# Fitting a nanobody to a strand edge on a VRR-NUC protein

How do you bind a surface that is part grease and part charge? This site on a bacterial VRR-NUC domain-containing protein combines a strand, flanking helices, hydrophobic side chains and acidic groups. A binder has to cover the oily parts while replacing the hydrogen bonds that the polar parts would otherwise make with water. Every structure and change in binding described here comes from computation, not measurement.

The target: MSLEKALEKRLTNEVKKMKGLALKFWCVSFTGFPDRVVLIPLGKIFFIEFKDTGKKLSKRQELVHKLLIKLGFQVWVIDTQELLTGFLNAAKG

The starting nanobody: QVQLQESGGGLVQPGGSLRLSCAASGFTVRTYTMGWFRQAPGKEREFVAASFALVGITNYADSVKGRFTISTDNAKNTVYLQMNSLNSGDTAVYYCAASRPFRRDLSEDFLYAYWGQGTQVTVSS

In silico complex, binder last:
């Protein structure tokens, strides 16, 4: 199982335990958007970009991440189990 | 209200040491990406060091590796920058910065939403 696939499975399961949703996201008219959205009770929203080892963000992804951060949203680029653990702890509050 | 307050700057001789502090309120430093940046007169602000204490990740600029150490005291909600073997190139205003967004490369200033007012470090020649 690839690292990205393992991280996605773990994210989905752990977010479900928090009574949230971890959704694949696909925007037809806006490229470079993070590929996961996490929704947690009380209106919490997080954007997640999973990466396998050695993969970089595209130029478009970097620009979109910068825009989302400037708007005040959290965007996490997760390429290890340790970083995923960090996200899950931060999401709990 | 998120607030960052730096302290510990001052005048030091070449080869000396200083420890900068960044006291944070309105959030828990353990769960944030915390960074130090510096700006010398007439220069652009540059990255110095960063940490994400929850998972034990640190980054350092090449110019400070082996000389500077970033650390946290979770009980005091404070981030430190221990600066050893200081030289004239380290003279600058040092800024503490904080961000919720996380990625492994912590060196870009756009990642940081909150900034302190800065503390002056002067290494006399």
């Amino acid at each position: 199982m690839s690292l990205e696939k393992a991280l996605e499975k773990r994210l989905t399961n752990e977010v479900k335990k928090m009574k949230g949703l971890a959704l694949k996201f696909w925007c037809v008219s806006f490229t470079g958007f993070p590929d996961r959205v996490v929704l947690i009770p009380l209106g919490k929203i997080f954007f997640i970009e999973f990466k396998d080892t050695g993969k970089k963000l595209s130029k478009r992804q970097e620009l979109v991440h910068k825009l989302l951060i400037k708007l005040g949203f959290q965007v996490w680029v997760i390429d290890t189990q340790e970083l995923l653990t960090g996200f899950l702890n931060a999401a709990k509050g | 209200q998120v607030q960052l307050q730096e302290s510990g700057g001052g005048l030091v001789q070449p080869g000396g040491s200083l420890r900068l502090s960044c006291a944070a309120s309105g959030f828990t430093v353990r769960t944030y990406t915390m960074g130090w940046f510096r700006q010398a007169p007439g220069k652009e602000r540059e990255f110095v060091a960063a940490s994400f204490a929850l998972v034990g990740i640190t980054n350092y600029a090449d110019s400070v590796k082996g000389r500077f150490t970033i650390s946290t005291d979770n009980a005091k909600n404070t981030v430190y920058l221990q600066m050893n073997s200081l030289n004239s190139g380290d003279t600058a205003v040092y800024y503490c910065a904080a961000s919720r967004p996380f990625r492994r490369d912590l060196s870009e200033d756009f990642l940081y939403a909150y900034w302190g007012q800065g503390t002056q470090v002067t290494v006399s020649s």

Numbering runs sequentially along each chain, without an antibody scheme. Two nanobody loops meet the site. In CDR2, F52, L54, V55 and I57 touch the target's W76, G86, E82 and L83, respectively. CDR3, which includes positions 100 to 113, reaches the strand around target V77 and the helix running through E62 to I69.

Swaps are always in the nanobody. Each round is compared with the reference, the best design so far, which begins as the starting sequence.

## 1. What does I57→V/P101→D/R103→G/E108→Q do?

Prediction: It binds worse, and no reliable pose emerges. In the reference, I57 and P101 touch target L83 and I69, while R103 forms a salt bridge to target E62 and a hydrogen bond to H65. Glycine cannot supply those side-chain bonds, and aspartate brings charge to a greasy spot, but no swap is tested separately.

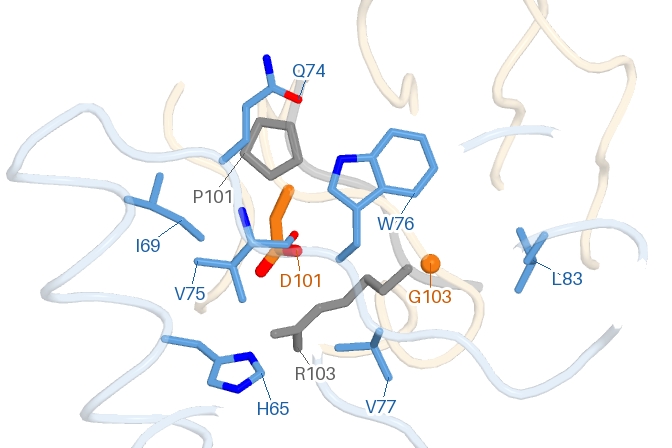
P101→D and R103→G near target H65, I69 and V77, with old side chains gray, new ones orange and target residues blue. Only one of the repeated predictions is pictured each time, with dashes for its possible hydrogen bonds; some don't hold up in repeat predictions, and the text doesn't count them.

## 2. How does A53→L fare?

Prediction: Affinity is about the same, so the reference stays. Neither side chain at this CDR2 position keeps contact with the target, which may explain the tolerance. Neighbouring F52 trades target W76 for L83.

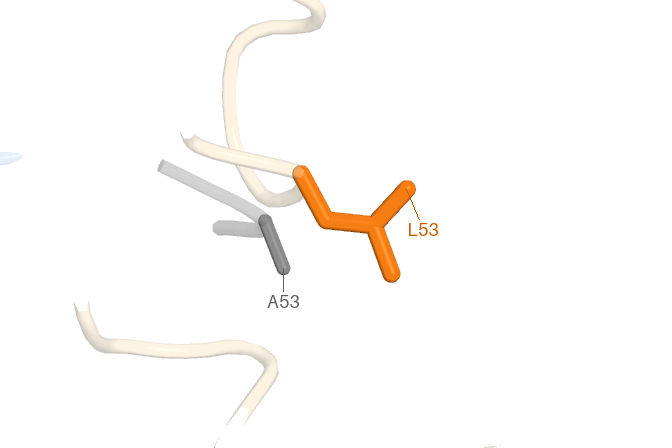
A53→L, with no target residue near enough to draw.

## 3. What happens with L54→V/F102→E/R104→Y?

Prediction: Binding is diminished, with no dependable model of the complex. Reference F102 lies against target W76 and L83, its backbone hydrogen-bonded to V77, and R104 pairs with target D79. Putting an acid on that hydrophobic patch, removing the positive charge or shortening L54 beside target G86 could each contribute.

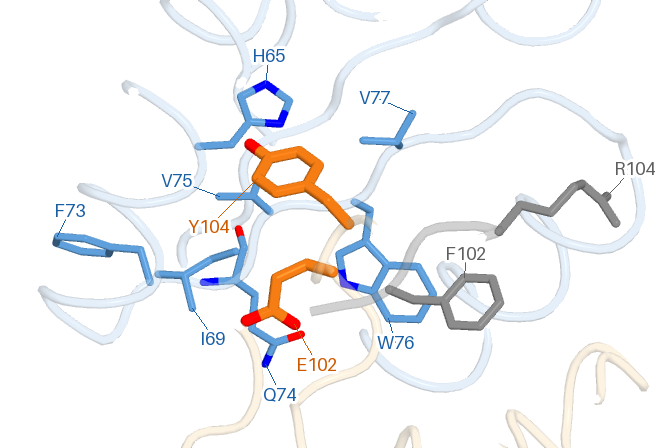
R104→Y and F102→E, laid onto the earlier pose, near target H65, I69 and F73 to V77.

## 4. And F52→M/I57→L/F102→I/F110→L?

Prediction: Affinity is lower, and the pose is uncertain. All these positions stay hydrophobic, but the rings meeting target W76, L83 and K66 disappear. Shape may matter as well as greasiness, though the swaps cannot be separated.

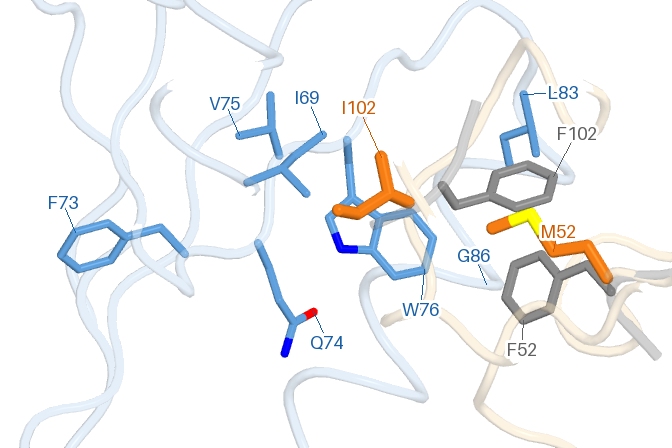
F102→I and F52→M, laid onto the earlier pose, near target W76, L83 and G86.

## 5. What does R100→H change?

Prediction: This single swap diminishes binding and leaves no trustworthy pose. R100 rests against target Q74 without a salt bridge. Histidine is shorter, stiffer and mostly neutral, so it may be unable to reproduce that fit.

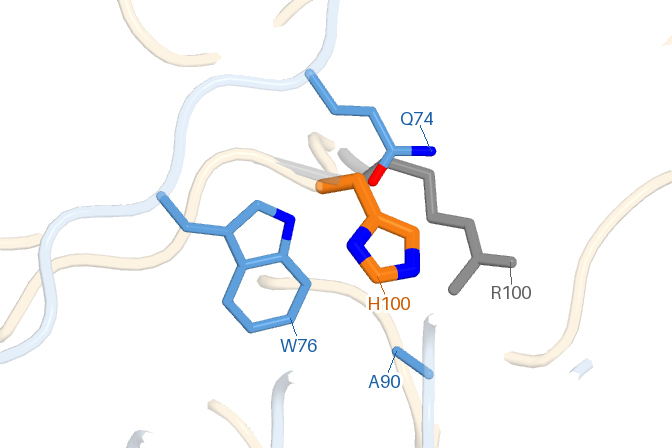
R100→H beside target Q74, W76 and A90.

## 6. What does F102→H change?

Prediction: Binding gets a large boost, and this becomes the reference. Histidine keeps a flat ring against target W76 and the backbone hydrogen bond to V77. It gives up target L83, which the nanobody's F52 picks up. The smaller ring may let the loops share this patch differently, although the contacts hardly explain so large a gain.

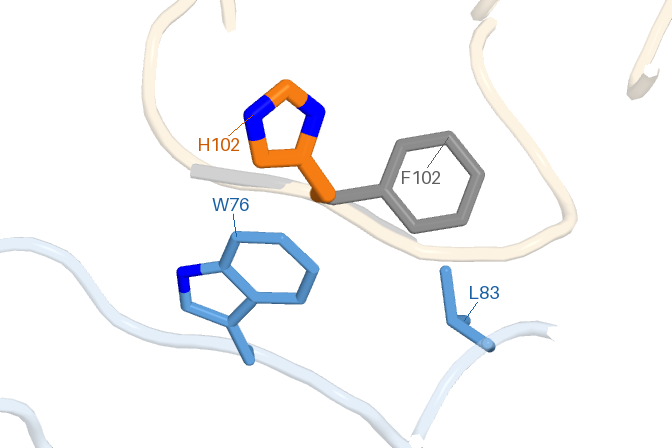
F102→H beside target W76 and L83.

## 7. How does V55→A/P101→S/H102→F/R104→L compare?

Prediction: It binds worse, despite new contacts. S101 and F102 hydrogen-bond to the backbone of target V75, and A55 reaches target L83. Meanwhile, L104 meets target V77 where arginine had touched D79 and T80. Losing a positive charge near that acid, or undoing the histidine swap, may outweigh the additions.

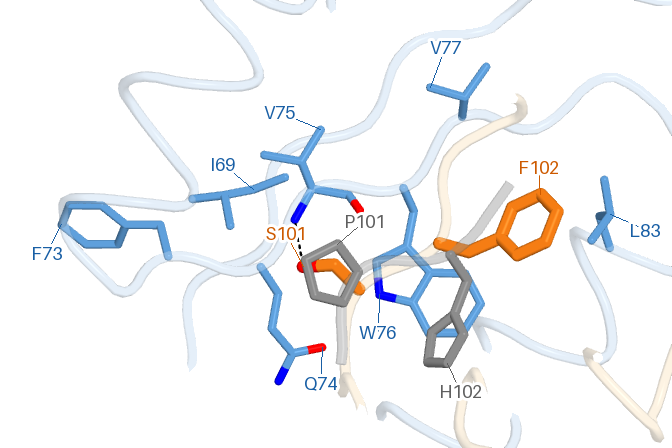
H102→F and P101→S near target I69, F73 to V77 and L83.

## 8. What about V55→A alone?

Prediction: Affinity is far lower, and the nanobody has no convincing placement. V55 leans against target E82. Alanine removes two methyl groups that, in this version of CDR2, may help seat the loop.

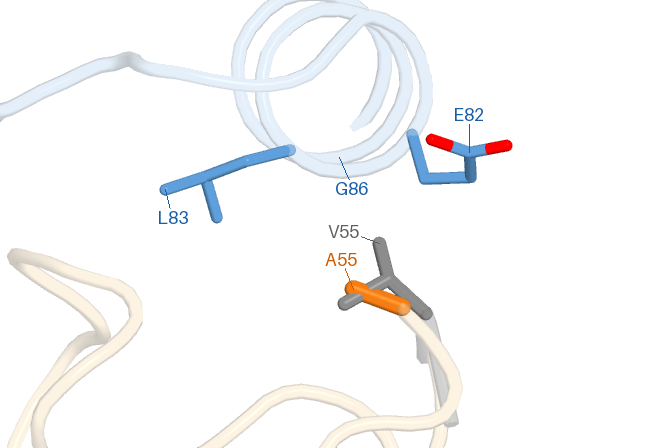
V55→A beside target E82, L83 and G86.

## 9. What comes of R100→Q/H102→F/R103→L/L111→F?

Prediction: The variant binds much worse, with its pose unresolved. It removes the arginines meeting target Q74 and E62, reverses round 6 and enlarges L111, which only grazes target I69. The missing salt bridge to E62 is one suspect among several.

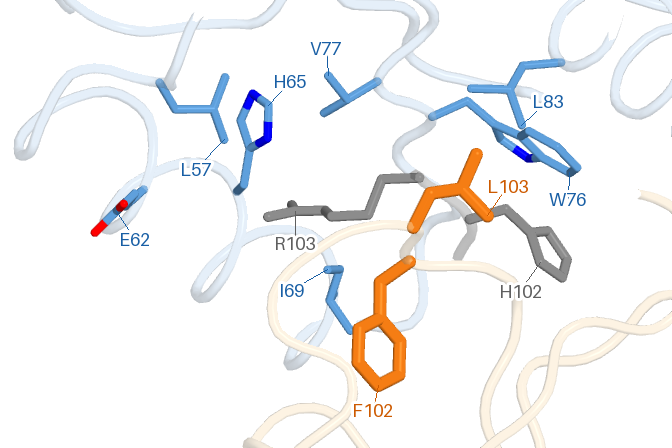
R103→L and H102→F near target E62, H65, W76 and V77.

## 10. What does R103→F do by itself?

Prediction: Binding is greatly diminished, and no pose is credible. Arginine does two jobs here, lying against target V77 while its charged tip pairs with E62. Phenylalanine offers only hydrophobic surface, suggesting that this position needs the charge and reach too.

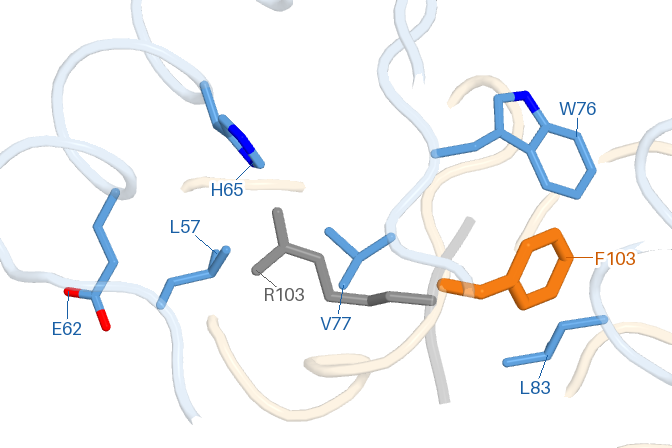
R103→F near target L57, E62, H65 and V77.

## 11. How does P101→L fare?

Prediction: Affinity is lower. Leucine keeps proline's contact with target I69 and adds V75, while L54, V55 and R100 gain contacts too. However, F52 loses target L83 and F110 loses I69. The bulkier side chain may nudge its neighbours out of place.

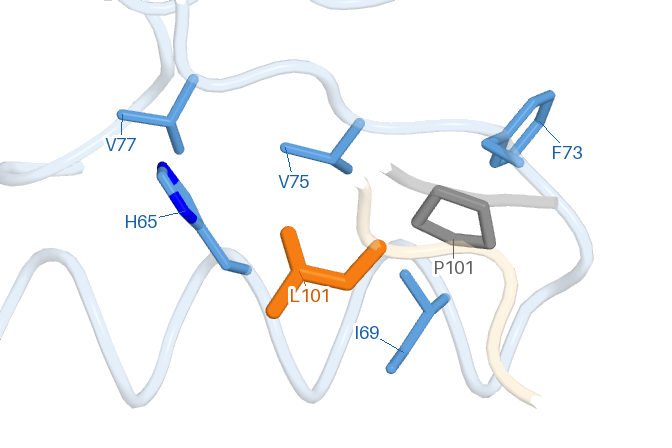
P101→L near target H65, I69 and V75.

## 12. What happens with G56→S/P101→S/A113→L?

Prediction: The combination binds better and becomes the reference. S101 keeps target I69, touches V75 and hydrogen-bonds to its backbone. The backbones of R100 and H102 gain bonds to target W76 and V75, and I57 meets target L83. L113 just brushes target I69, while S56 makes no lasting contact.

Replacing proline frees a backbone NH and adds a hydroxyl, plausibly helping CDR3 pair with the strand. Still, the credit belongs to the set.

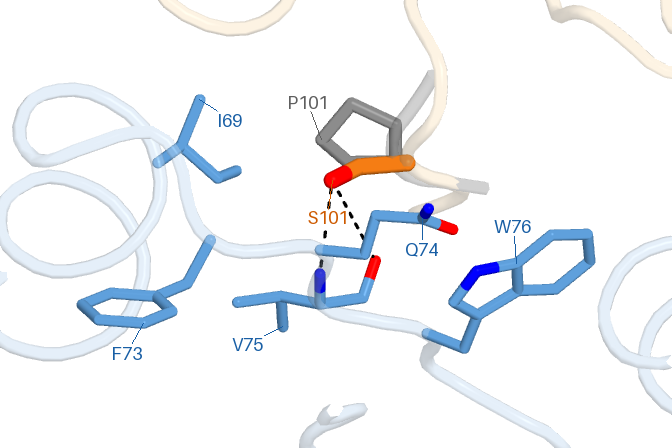
P101→S beside target I69 and F73 to W76.

## 13. What does F52→Q/H102→F/L113→P do?

Prediction: Binding is essentially unchanged, and the reference stays. The pose shifts, with Q52 leaving target W76 and L83 and I57 also losing L83. V55 moves onto target W76 and G86, F102 adds Q74, and P113 settles against I69. These gains may offset the losses.

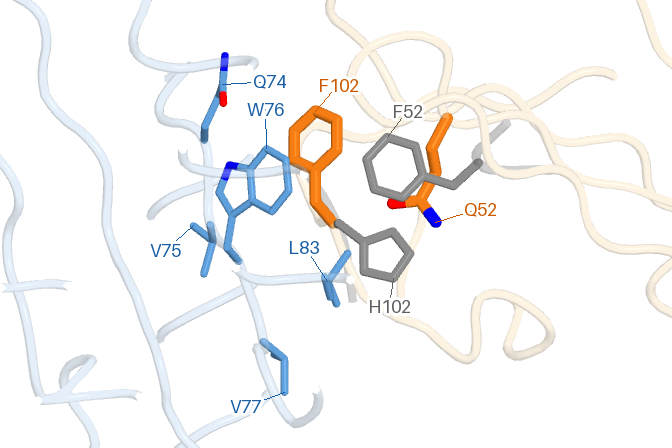
H102→F and F52→Q near target Q74 to V77 and L83.

## 14. How does R100→N/R103→Y/R104→F compare?

Prediction: Affinity falls steeply. The salt bridges to target E62 and D79 vanish, as do hydrogen bonds to its H65, K55 and W76. Y103 touches target L57 and V77, and F104 spreads over the target's G54 to K56 loop. That nonpolar contact seems a poor substitute for the polar pairings.

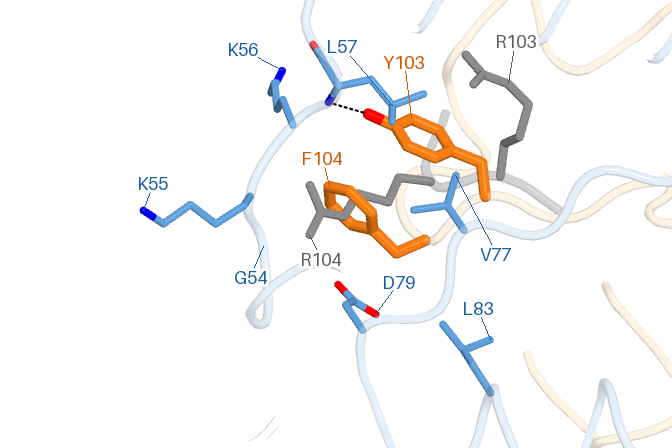
R104→F and R103→Y near target G54 to L57, V77 and D79.

## 15. And F52→N/R100→W/R104→P/L113→I?

Prediction: This set binds far worse. N52 abandons target W76 and L83, W100 touches G72 and Q74 but lacks the backbone bond to W76, and I113 loses touch with the target. P104 meets target V77 and cannot pair with D79. Since round 13 tolerated losing F52, the arginines are likelier suspects.

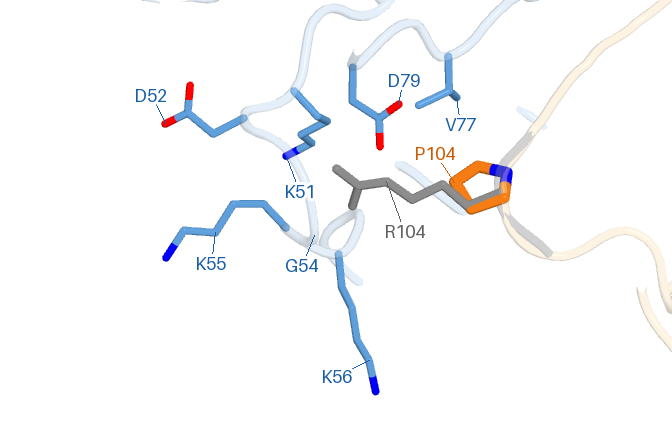
R104→P near target K51, K55, V77 and D79.

## 16. What does H102→F do on its own?

Prediction: It diminishes binding, in agreement with round 6. Phenylalanine keeps target W76 and the backbone bonds to V75 and V77, but trades L83 for Q74. L54 and I57 lose target G86 and L83, and R100's backbone bond moves from W76 to V75. Histidine seems to suit this arrangement of CDR2 better.

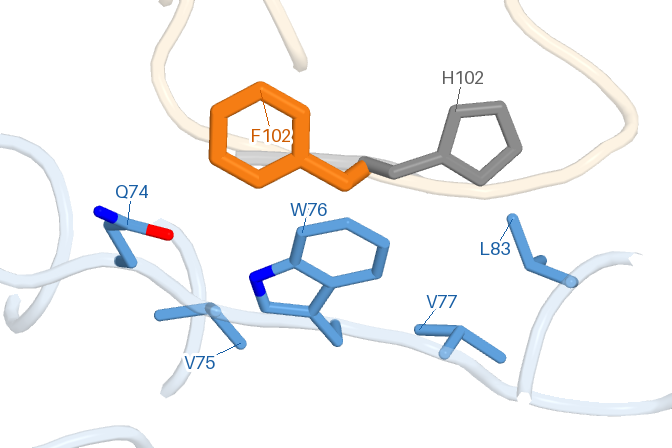
H102→F beside target Q74 to V77 and L83.

## 17. What comes of A53→L/V55→A/H102→F/E108→S?

Prediction: Affinity is higher, making this the reference. In a shifted pose, A55 leaves target E82 for W76 and G86, and L54 moves from G86 to W76 and A90. F102 meets target Q74 and W76 with its backbone bonds intact, and R100 takes over I69 from S101. Neither L53 nor S108 holds a contact, but serine removes a negative charge close to target E62.

V55→A and H102→F were each predicted to hurt alone in earlier references. Relieved repulsion or the reseated CDR2 may turn the balance, but neither is isolated.

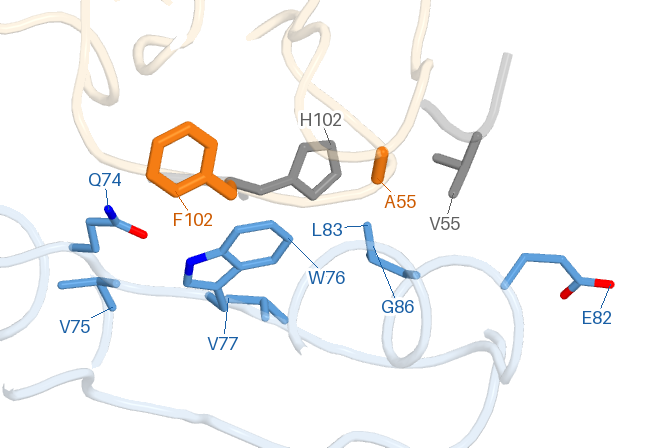
H102→F and V55→A near target W76, E82, L83 and G86.

## 18. How does F102→L fare?

Prediction: Binding is sharply diminished. Leucine retains target W76 and the backbone bonds but loses Q74, and the pose moves. F52, L54 and R100 lose target L83, W76 and I69, respectively, though CDR2 finds other contacts. A flat ring at 102 probably positions both loops in a way a branched chain cannot.

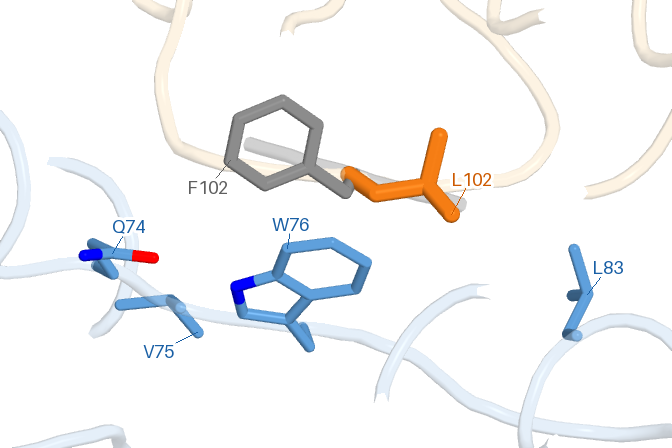
F102→L beside target Q74, V75, W76 and L83.

## 19. What happens with R100→K/R104→A/F110→E/L113→F?

Prediction: The variant binds much worse. K100 gains target G72 and F73, but both it and F113 let go of I69. A104 loses the salt bridge to target D79. F110 had covered target E62, L63 and K66, whereas E110 only skims K66. Stripping the helix of hydrophobic cover and losing a charge pair probably both cost binding.

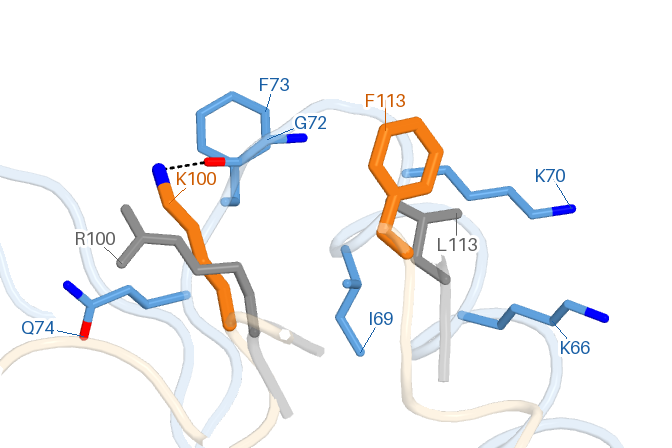
R100→K and L113→F near target K66, I69, K70 and Q74.

## What this target wants

The best design comes from round 17 and is predicted to bind far better than the start, with a confidently modelled interface. It carries A53→L/V55→A/G56→S/P101→S/E108→S/A113→L, with position 102 back at phenylalanine.

Its sequence: QVQLQESGGGLVQPGGSLRLSCAASGFTVRTYTMGWFRQAPGKEREFVAASFLLASITNYADSVKGRFTISTDNAKNTVYLQMNSLNSGDTAVYYCAASRSFRRDLSSDFLYLYWGQGTQVTVSS

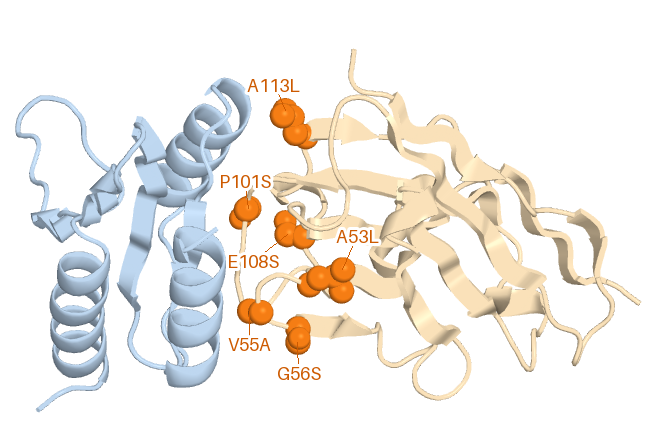
The final complex, with the target pale blue, the nanobody pale orange and side chains that differ from the start as orange spheres.

The predictions favor a CDR3 whose backbone, at 100 and 102, hydrogen-bonds to target V75 and V77. Position 102 wants a flat ring against target W76, with histidine or phenylalanine preferred according to the surrounding swaps. Small, polar serine at 101 accompanies the later gains.

They also favor arginine at 103 for target E62, at 104 for D79 and at 100 alongside Q74, though 104 was never changed alone. In the best model, F110 and L113 cover the target helix from E62 to K70, while hydrophobic F52, L54, A55 and I57 cover the target's W76, L83, G86 and A90.

The changes to avoid, on these predictions, are replacing those arginines, putting leucine at 101 or 102 and, more tentatively, placing acids on hydrophobic patches or near target E62. Judge positions 55 and 102 in context, since a swap predicted to hurt alone can belong to a better combination.